Substitutions in an antibody Fv directed at a UPF0102 protein

An arginine midway along a helix marked the centre of the site, flanked by alanines and further arginines, with acidic residues toward either end and a loop and strand alongside. The target was the UPF0102 protein HMPREF0043_01988 from Actinomycetaceae, and the binder was an antibody Fv. Every structure and every verdict on binding here was computed, not measured.

Target sequence: MSFTVPALSVDAGARELGEWGEEVAARLLTAHGYAVLARNWRCRHGELDIVASAPAASTVVGVEVKTRRKGGRVGAIEAVSPEKAARLRRLLAAWADEHDARCDRLRVDLLAITVDDAGECLVEHVEGLS

Starting heavy and light chains: VH: EVQLQQSGPELVQPGASVKISCKTSGYTFTDDEMHWVKQSHGKSLEWIGGIDPEDGETSYKQSFKDKATLTVDKSSSTAYMELNSLTSEDSAVYYCATNYSLYWGQGTLVTVSA VL: DILLTQSPAILSVSPGERVSFSCRASQSVRFWLHWFQQRINGSPRLLIEYIYNLASGIPSRFSGSGSGTDFTLTINSVESEDIADYYCQQDRTDPITFGSGTKLEIK

Predicted starting complex, target first:
């Protein structure tokens, strides 16, 4: 995967790591032909990390970004629970109504980012959360 | 495993009240809204209202505003619906459901004898 | 209130046939259209949410389509376990409303 990764402080805590991960996600989506429409959109019912238009015509995607450092417990980033996925789909439908989005489909994705001690990141993009 | 276990069937006289319970397990009770749905025999489903278990905030379909009262008990992870001033038109199966229908209770039959 | 009209009231088909259920809304519900199955003596069960999204554990023979005011649930090869009532539901506009249902019978 080729794009410019922003700098991350060795001492970055969870808040900084999360902000860094969202910036990585936005850059990666842009590099793959997505157009970012919103970041950290909030309403009374919750928040969407990224809203983007997919390269395929007429699909708007809500992207949940999960970031962790390698060196904690072994294993993949925890899957989005059914309850969280349902909330994200509702939030995306609300975003589409508020912005009068002209699209045929809505989709919710996960971008899972793992950064290791050497500063290398592994990104897994799960299209279409169930 | 997520479970919503409702209280058992009720046979009551007109004018009485009933309180139906919906005990939950297998998820964090305060993370999801709880909704209640009426199904009269041979008829479709009708939304009654919902409650946010975190702060107790409720919403009701207008026709149920004076009929139903929704409450929760966080300590027992239980939602309740009280129906007052019962008439034969209130005879139905009543369901609790979380997060707009991911999980449903088994239903509680209420029969109001004329 | 948004009225959801389902047609027909009863579908009677043979096992293995493709069947489609229609739901028509009195005004646009955009993406806020969901489908439920209810077997005899059972609770409603979410099949599809937001027009297209198959709920967890639902067989892939079920699919949804449509937009705006016209929606379709399809079973591409009906099985005997699919005997049930099927409901559409919208939650774009309060109050939440359900369609009148379509009963599926298997010959």
């Amino acid at each position: 995967m080729s794009f410019t990764v922003p700098a991350l402080s060795v001492d970055a805590g969870a808040r900084e790591l999360g902000e860094w991960g969202e910036e990585v996600a936005a850059r990666l989506l842009t590099a793959h032909g997505y157009a970012v429409l919103a970041r950290n959109w909030r309403c009374r019912h919750g928040e969407l990390d990224i809203v983007a238009s997919a390269p395929a015509a007429s699909t708007v995607v809500g992207v949940e970004v999960k970031t962790r450092r390698k060196g904690g417990r072994v294993g993949a980033i925890e899957a989005v629970s059914p309850e969280k996925a349902a909330r994200l789909r509702r939030l995306l439908a609300a975003w589409a109504d508020e912005h009068d989005a002209r699209c045929d489909r809505l989709r919710v994705d996960l971008l899972a980012i793992t950064v290791d001690d050497a500063g290398e990141c592994l990104v897994e993009h799960v299209e279409g959360l169930s | 495993e997520v479970q919503l276990q409702q209280s058992g069937p009720e046979l009551v006289q007109p004018g009485a009240s009933v309180k139906i319970s919906c005990k939950t397990s297998g998820y964090t009770f305060t993370d999801d809204e709880m909704h209640w749905v009426k199904q009269s025999h041979g008829k479709s489903l009708e939304w009654i209202g919902g409650i946010d278990p975190e702060d107790g905030e409720t919403s009701y379909k207008q026709s149920f505003k004076d009929k139903a009262t929704l409450t929760v008990d966080k300590s027992s992870s239980t939602a309740y619906m009280e129906l007052n001033s019962l008439t034969s038109e209130d005879s139905a199966v009543y369901y609790c459901a979380t997060n707009y229908s991911l999980y449903w209770g088994q239903g509680t039959l209420v029969t109001v004898s004329a | 209130d948004i009225l959801l009209t389902q047609s027909p009231a009863i579908l009677s088909v043979s096992p293995g046939e493709r069947v489609s259920f229609s739901c028509r809304a009195s005004q646009s519900v955009r993406f806020w259209l969901h489908w439920f199955q209810q077997r005899i003596n059972g609770s409603p069960r979410l099949l599809i949410e937001y027009i297209y999204n198959l709920a967890s554990g639902i067989p892939s023979r079920f699919s949804g389509s449509g937009s705006g005011t016209d929606f379709t649930l399809t079973i591409n090869s009906v099985e005997s376990e699919d005997i049930a009532d099927y409901y559409c539901q919208q939650d774009r506009t309060d109050p939440i409303t359900f369609g009148s249902g379509t009963k599926l019978e298997i010959k």

Numbering runs sequentially along each chain. Binder residues are labelled heavy or light, and all others belong to the target. In the starting model, heavy Tyr100, light Trp32 and light Tyr50 gathered around the central arginine, Arg90. Each step was built on the best design so far, called the baseline, and compared with it.

The first step combined light W32F and light Y52S, and predicted affinity rose above the baseline. In CDR-L1, light Trp32 had lain against Arg90, Ala93 and Ala94 and hydrogen-bonded to Asp97. Phenylalanine gave up that bond but packed against Arg90, Ala93 and Asp97. In CDR-L2, serine relinquished the tyrosine's contacts with Arg105 and the Asp104 backbone. The binder shifted, and heavy Glu33 gained a salt bridge to Arg87. Smaller side chains may have allowed a better seating, though neither could be credited alone. Both were kept.

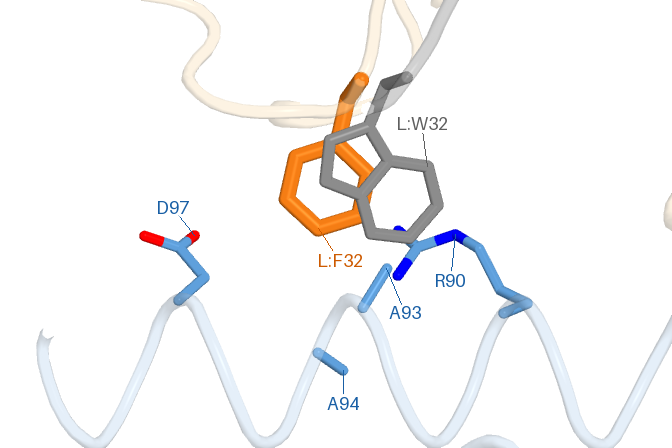
Light W32F beside Arg90, Ala93, Ala94 and Asp97, with the old side chain in gray, the new one in orange and target residues in blue. In every panel, a dashed line is a polar contact in that particular model; the discussion ignores those that don't recur across predictions.

Two substitutions were made next, heavy D32F and light A55L, and the predicted outcome was a decline in binding. The CDR-H1 phenylalanine packed against Glu83 and Arg87, which the aspartate had only grazed, while the CDR-L2 leucine came just within reach of Arg89. However, heavy Glu33 lost its salt bridge, and heavy Tyr100 lost contact with His45. The added bulk may have displaced more useful interactions, and the baseline stood.

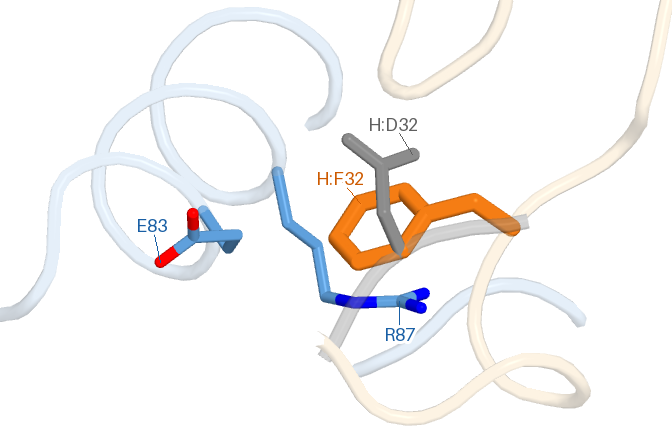
Heavy D32F beside Glu83 and Arg87.

The pairing of heavy N99V and light R30N merited a look, because it improved predicted binding. Light Arg30 in CDR-L1 had formed salt bridges with Asp97 and Asp100 and reached the Ala101 backbone. The shorter, neutral asparagine hydrogen-bonded to Asp97 and packed against it. Heavy position 99 in CDR-H3 made no lasting contact with either side chain. Although heavy Glu33 lost its salt bridge here too, light Phe31 gained packing on Cys103 and Asp104, and light Glu49 on Arg89, which perhaps outweighed the lost charge pairs. Both substitutions entered the baseline.

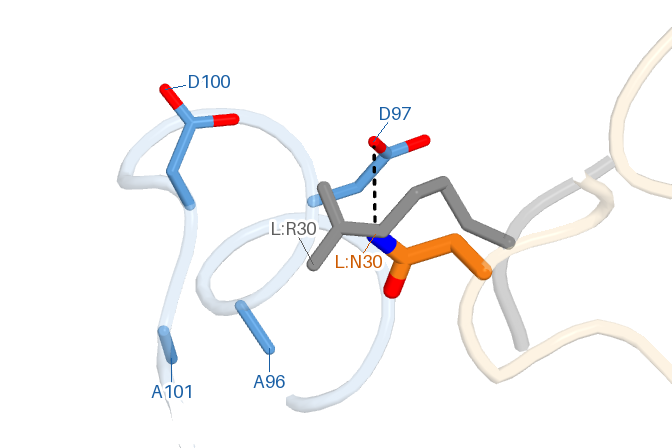
Light R30N beside Ala96, Asp97, Asp100 and Ala101.

The binder carrying heavy D31G and light R92T fell far short of the baseline in predicted binding. Heavy Asp31 in CDR-H1 had merely brushed Arg87, whereas light Arg92 in CDR-L3 had formed a salt bridge with Asp97. The variant could not be placed reliably on the target, so its contacts were unknown. Removal of the positive charge was the likelier cause, although glycine could also have loosened its loop. The pair was discarded.

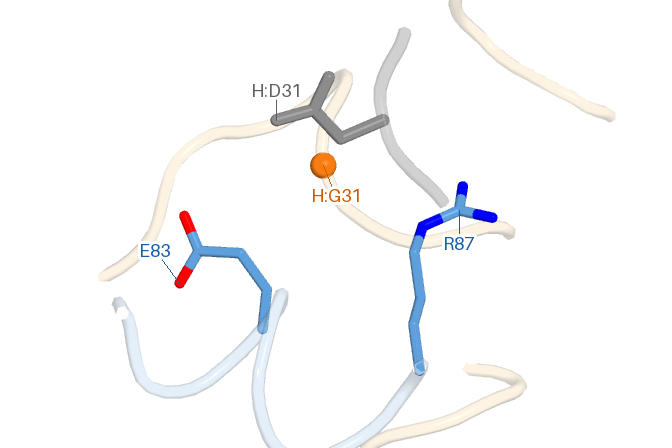
Heavy D31G with Glu83 and Arg87.

With light F31V and light R92N, predicted affinity sank far below the baseline. Light Phe31 had rested on Ala96, Cys103, Asp104 and Leu106, where the helix met the loop and strand. Valine, apparently too short to span this patch, touched only Ala93. Asparagine made no stable contact in place of the Asp97 salt bridge, and heavy Tyr103 lost its hold on Glu83. Neither substitution was kept.

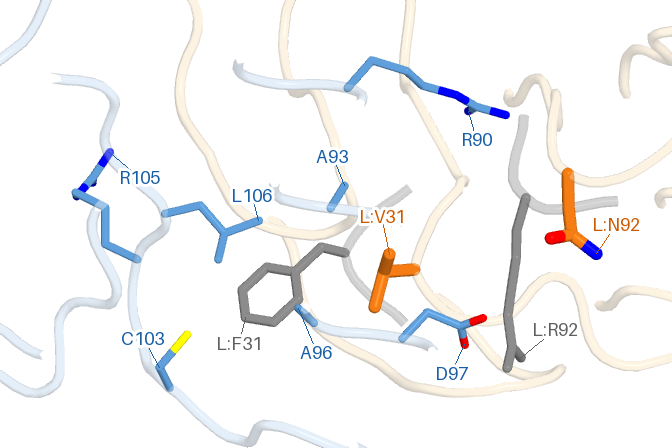
Light F31V and light R92N near Ala93, Ala96, Asp97, Cys103 and Leu106.

A single substitution followed, heavy Y100W, and the computed result was weaker binding. This CDR-H3 tyrosine had packed against Ala86, Arg87 and Arg90. Tryptophan retained the arginines and reached His45 but left Ala86, while heavy Tyr103 stopped packing on Glu83. Aromatic rings lie well against arginine side chains, but the larger ring seemed to fit this stretch of helix less closely. The tyrosine stayed.

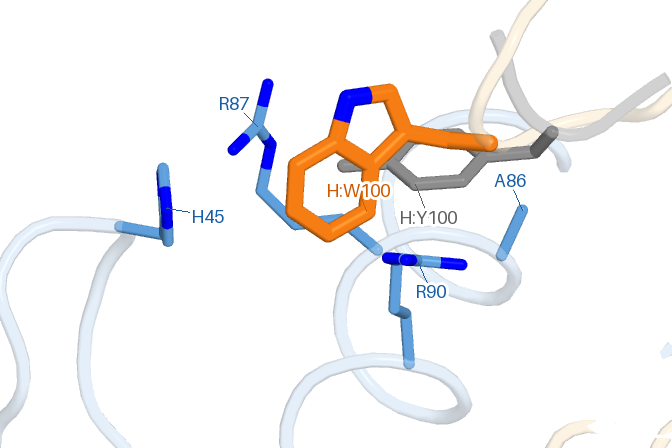
Heavy Y100W among His45, Ala86, Arg87 and Arg90.

Light S52W together with light R92N was instructive, because it severely impaired predicted binding. Tryptophan packed against Cys103 and Asp104, where serine had only skimmed Asp104 and Arg105. Light Phe31 meanwhile lost Cys103, Asp104 and Leu106, suggesting that the two rings competed for one surface. The salt bridge from light Arg92 to Asp97 was also gone, so the cost could not be apportioned. The baseline was unchanged.

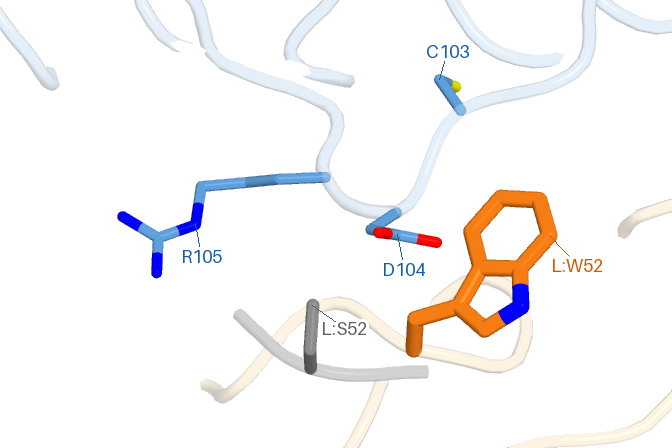
Light S52W beside Cys103, Asp104 and Arg105.

A variant bearing heavy Y100N and light F32D was predicted to underperform the baseline by a wide margin. Both original rings had packed against Arg90, and without them no dependable model of the complex emerged. Small polar side chains presumably could not cover the same surface, and the new aspartate may have been repelled by Asp97. Both rings were retained.

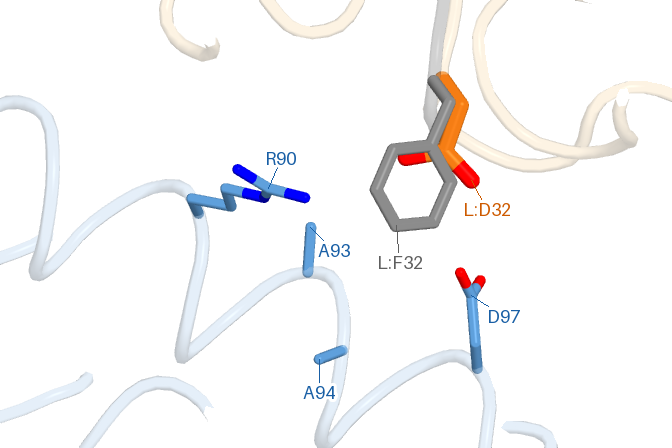
Light F32D with Arg90, Ala93, Ala94 and Asp97.

For light F31L combined with light Y50E, expected affinity dropped far below the baseline. Light Tyr50 in CDR-L2 had lain across Arg89, Arg90 and Ala93. Glutamate offered those arginines a complementary charge but no flat face, and leucine likewise lacked the ring of light Phe31. Lost packing was a plausible explanation, but the variant's position was too uncertain to test it. The pair was set aside.

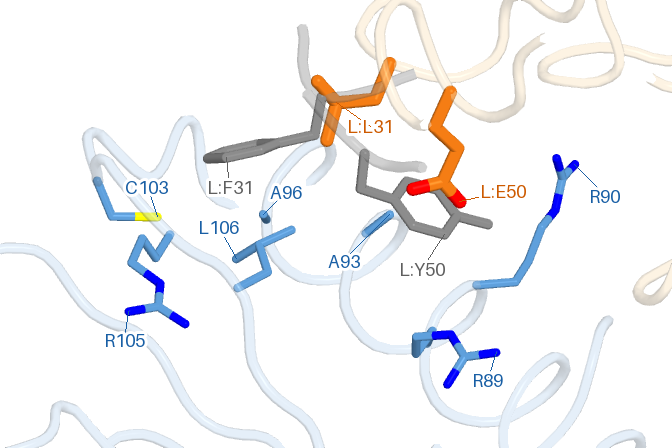
Light F31L and light Y50E with Arg89, Arg90, Ala93, Ala96, Cys103 and Leu106.

The next step introduced heavy Y100F and light F32W, and modelled binding declined. Phenylalanine preserved the tyrosine's packing on Ala86, Arg87 and Arg90. The restored tryptophan regained Ala94 and its hydrogen bond to Asp97, but light Phe31 lost Asp104 and the light Asp91 backbone lost a hydrogen bond to Arg90. As in the first step, the design with the smaller ring at light position 32 fared better, although the missing tyrosine hydroxyl might also have mattered. Neither substitution was adopted.

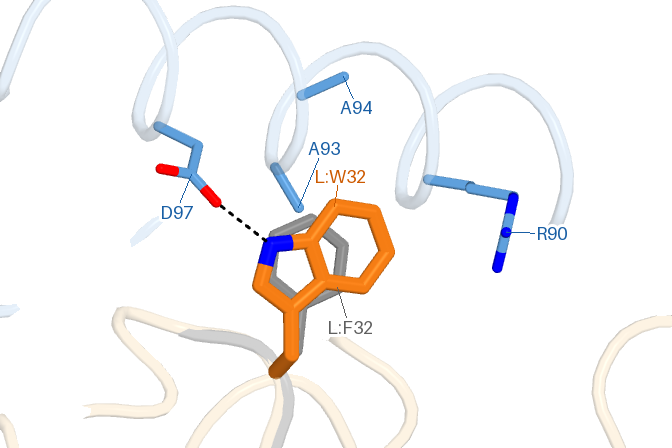
Light F32W beside Arg90, Ala93, Ala94 and Asp97.

Light E49Y deserved attention, because it weakened predicted binding. This framework glutamate had both packed against Arg89 and formed a salt bridge with it. Tyrosine kept the packing but offered only a neutral hydrogen bond, and light Phe31 slipped off Asp104. Since the substitution was made alone, it suggested that Arg89 was better served by a negative charge here. The glutamate remained.

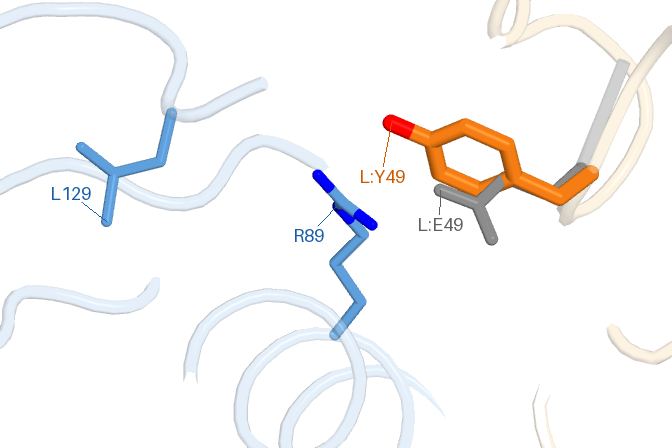
Light E49Y near Arg89 and Leu129.

The design with heavy Y103G and light F31W trailed far behind the baseline in computed binding. Glycine removed the CDR-H3 tyrosine's hydrogen bond and packing with Glu83. Heavy Tyr100 and heavy Ser101 moved against that glutamate, while heavy Tyr27 left it. The tryptophan kept Cys103 and Leu106 but exchanged Ala96 and Asp104 for Arg105. Both ends of the interface had been disturbed, and either could have been responsible. The baseline held.

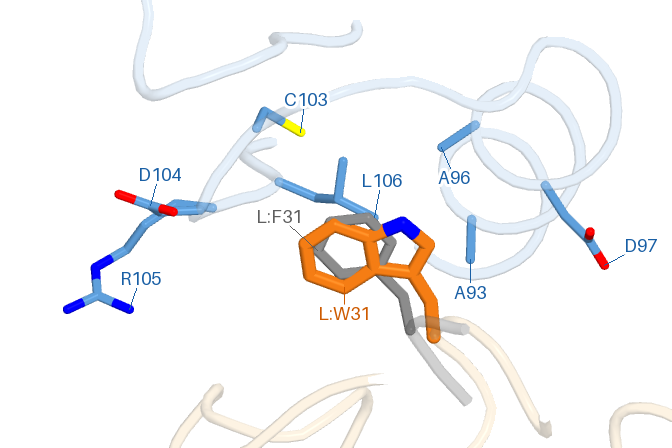
Light F31W near Ala96, Cys103, Asp104, Arg105 and Leu106.

With heavy D55T and light N53Q, predicted affinity stayed about level with the baseline. Heavy position 55 in CDR-H2 had no persistent contact before or after. In CDR-L2, glutamine kept the asparagine's hydrogen bond to the Leu106 backbone but dropped the one to Arg105, and light Phe31 lost Asp104. These losses appeared tolerable, but the pair offered no advantage and was not carried forward.

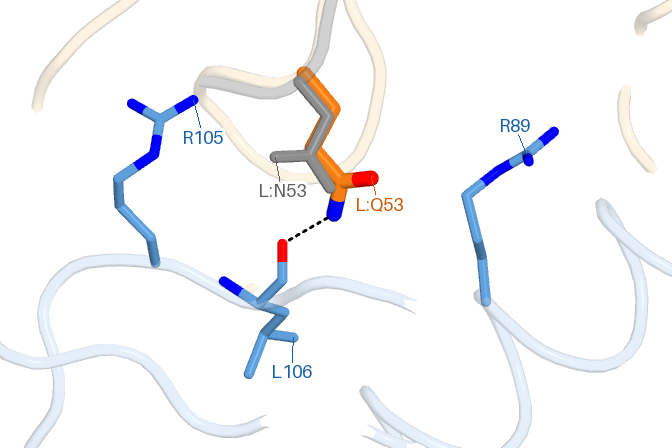
Light N53Q beside Arg89, Arg105 and Leu106.

One substitution was then made in CDR-H3, heavy S101F, and the predicted outcome was an improvement. Neither serine nor phenylalanine touched the target consistently, although nearby heavy Val99 began to pack against Glu83. The ring may have helped to position the loop, but the contacts did not fully explain the gain. The substitution was kept.

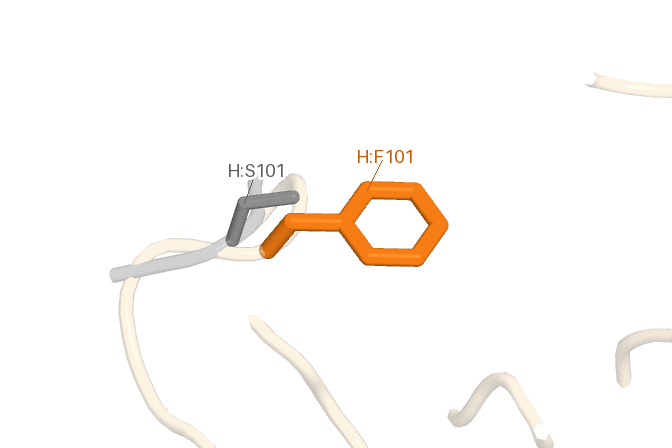
Heavy S101F, with no target residue close enough to be drawn.

That variant was the best overall, carrying heavy N99V and S101F with light R30N, W32F and Y52S. Its interface was modelled with confidence, and its predicted binding was far better than that of the starting design.

Final heavy and light chains: VH: EVQLQQSGPELVQPGASVKISCKTSGYTFTDDEMHWVKQSHGKSLEWIGGIDPEDGETSYKQSFKDKATLTVDKSSSTAYMELNSLTSEDSAVYYCATVYFLYWGQGTLVTVSA VL: DILLTQSPAILSVSPGERVSFSCRASQSVNFFLHWFQQRINGSPRLLIEYISNLASGIPSRFSGSGSGTDFTLTINSVESEDIADYYCQQDRTDPITFGSGTKLEIK

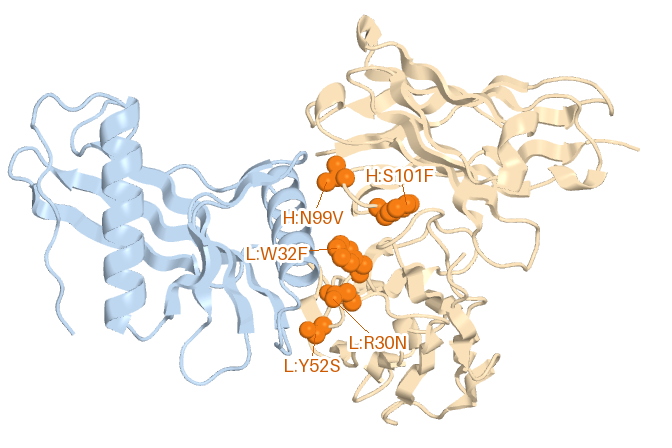
The whole final complex, with the target in pale blue, the binder in pale orange and side chains that differ from the start as orange spheres.

Taken together, the predictions favored aromatic rings of moderate size along the target helix: heavy Tyr100, light Phe32 and light Tyr50 around Arg90, heavy Tyr103 at Glu83, and light Phe31 on the patch from Ala96 to Leu106. They also favored opposite charges at particular points, with light Glu49 facing Arg89 and light Arg92 facing Asp97, while light Asp91 paired with Arg90 in the final model. The best design had compact polar residues at light positions 30 and 52, an amide at light 53 bonded to the Leu106 backbone, and hydrophobic residues at heavy 99 and 101.

The models argued against tryptophan at heavy 100 or light 31, 32 and 52, against replacing the interface rings with small or acidic side chains, and against neutralizing light 49 or 92. Only the preferences at heavy 100, heavy 101 and light 49 were tested by single substitutions, so the others remained inferences from paired substitutions and modelled contacts.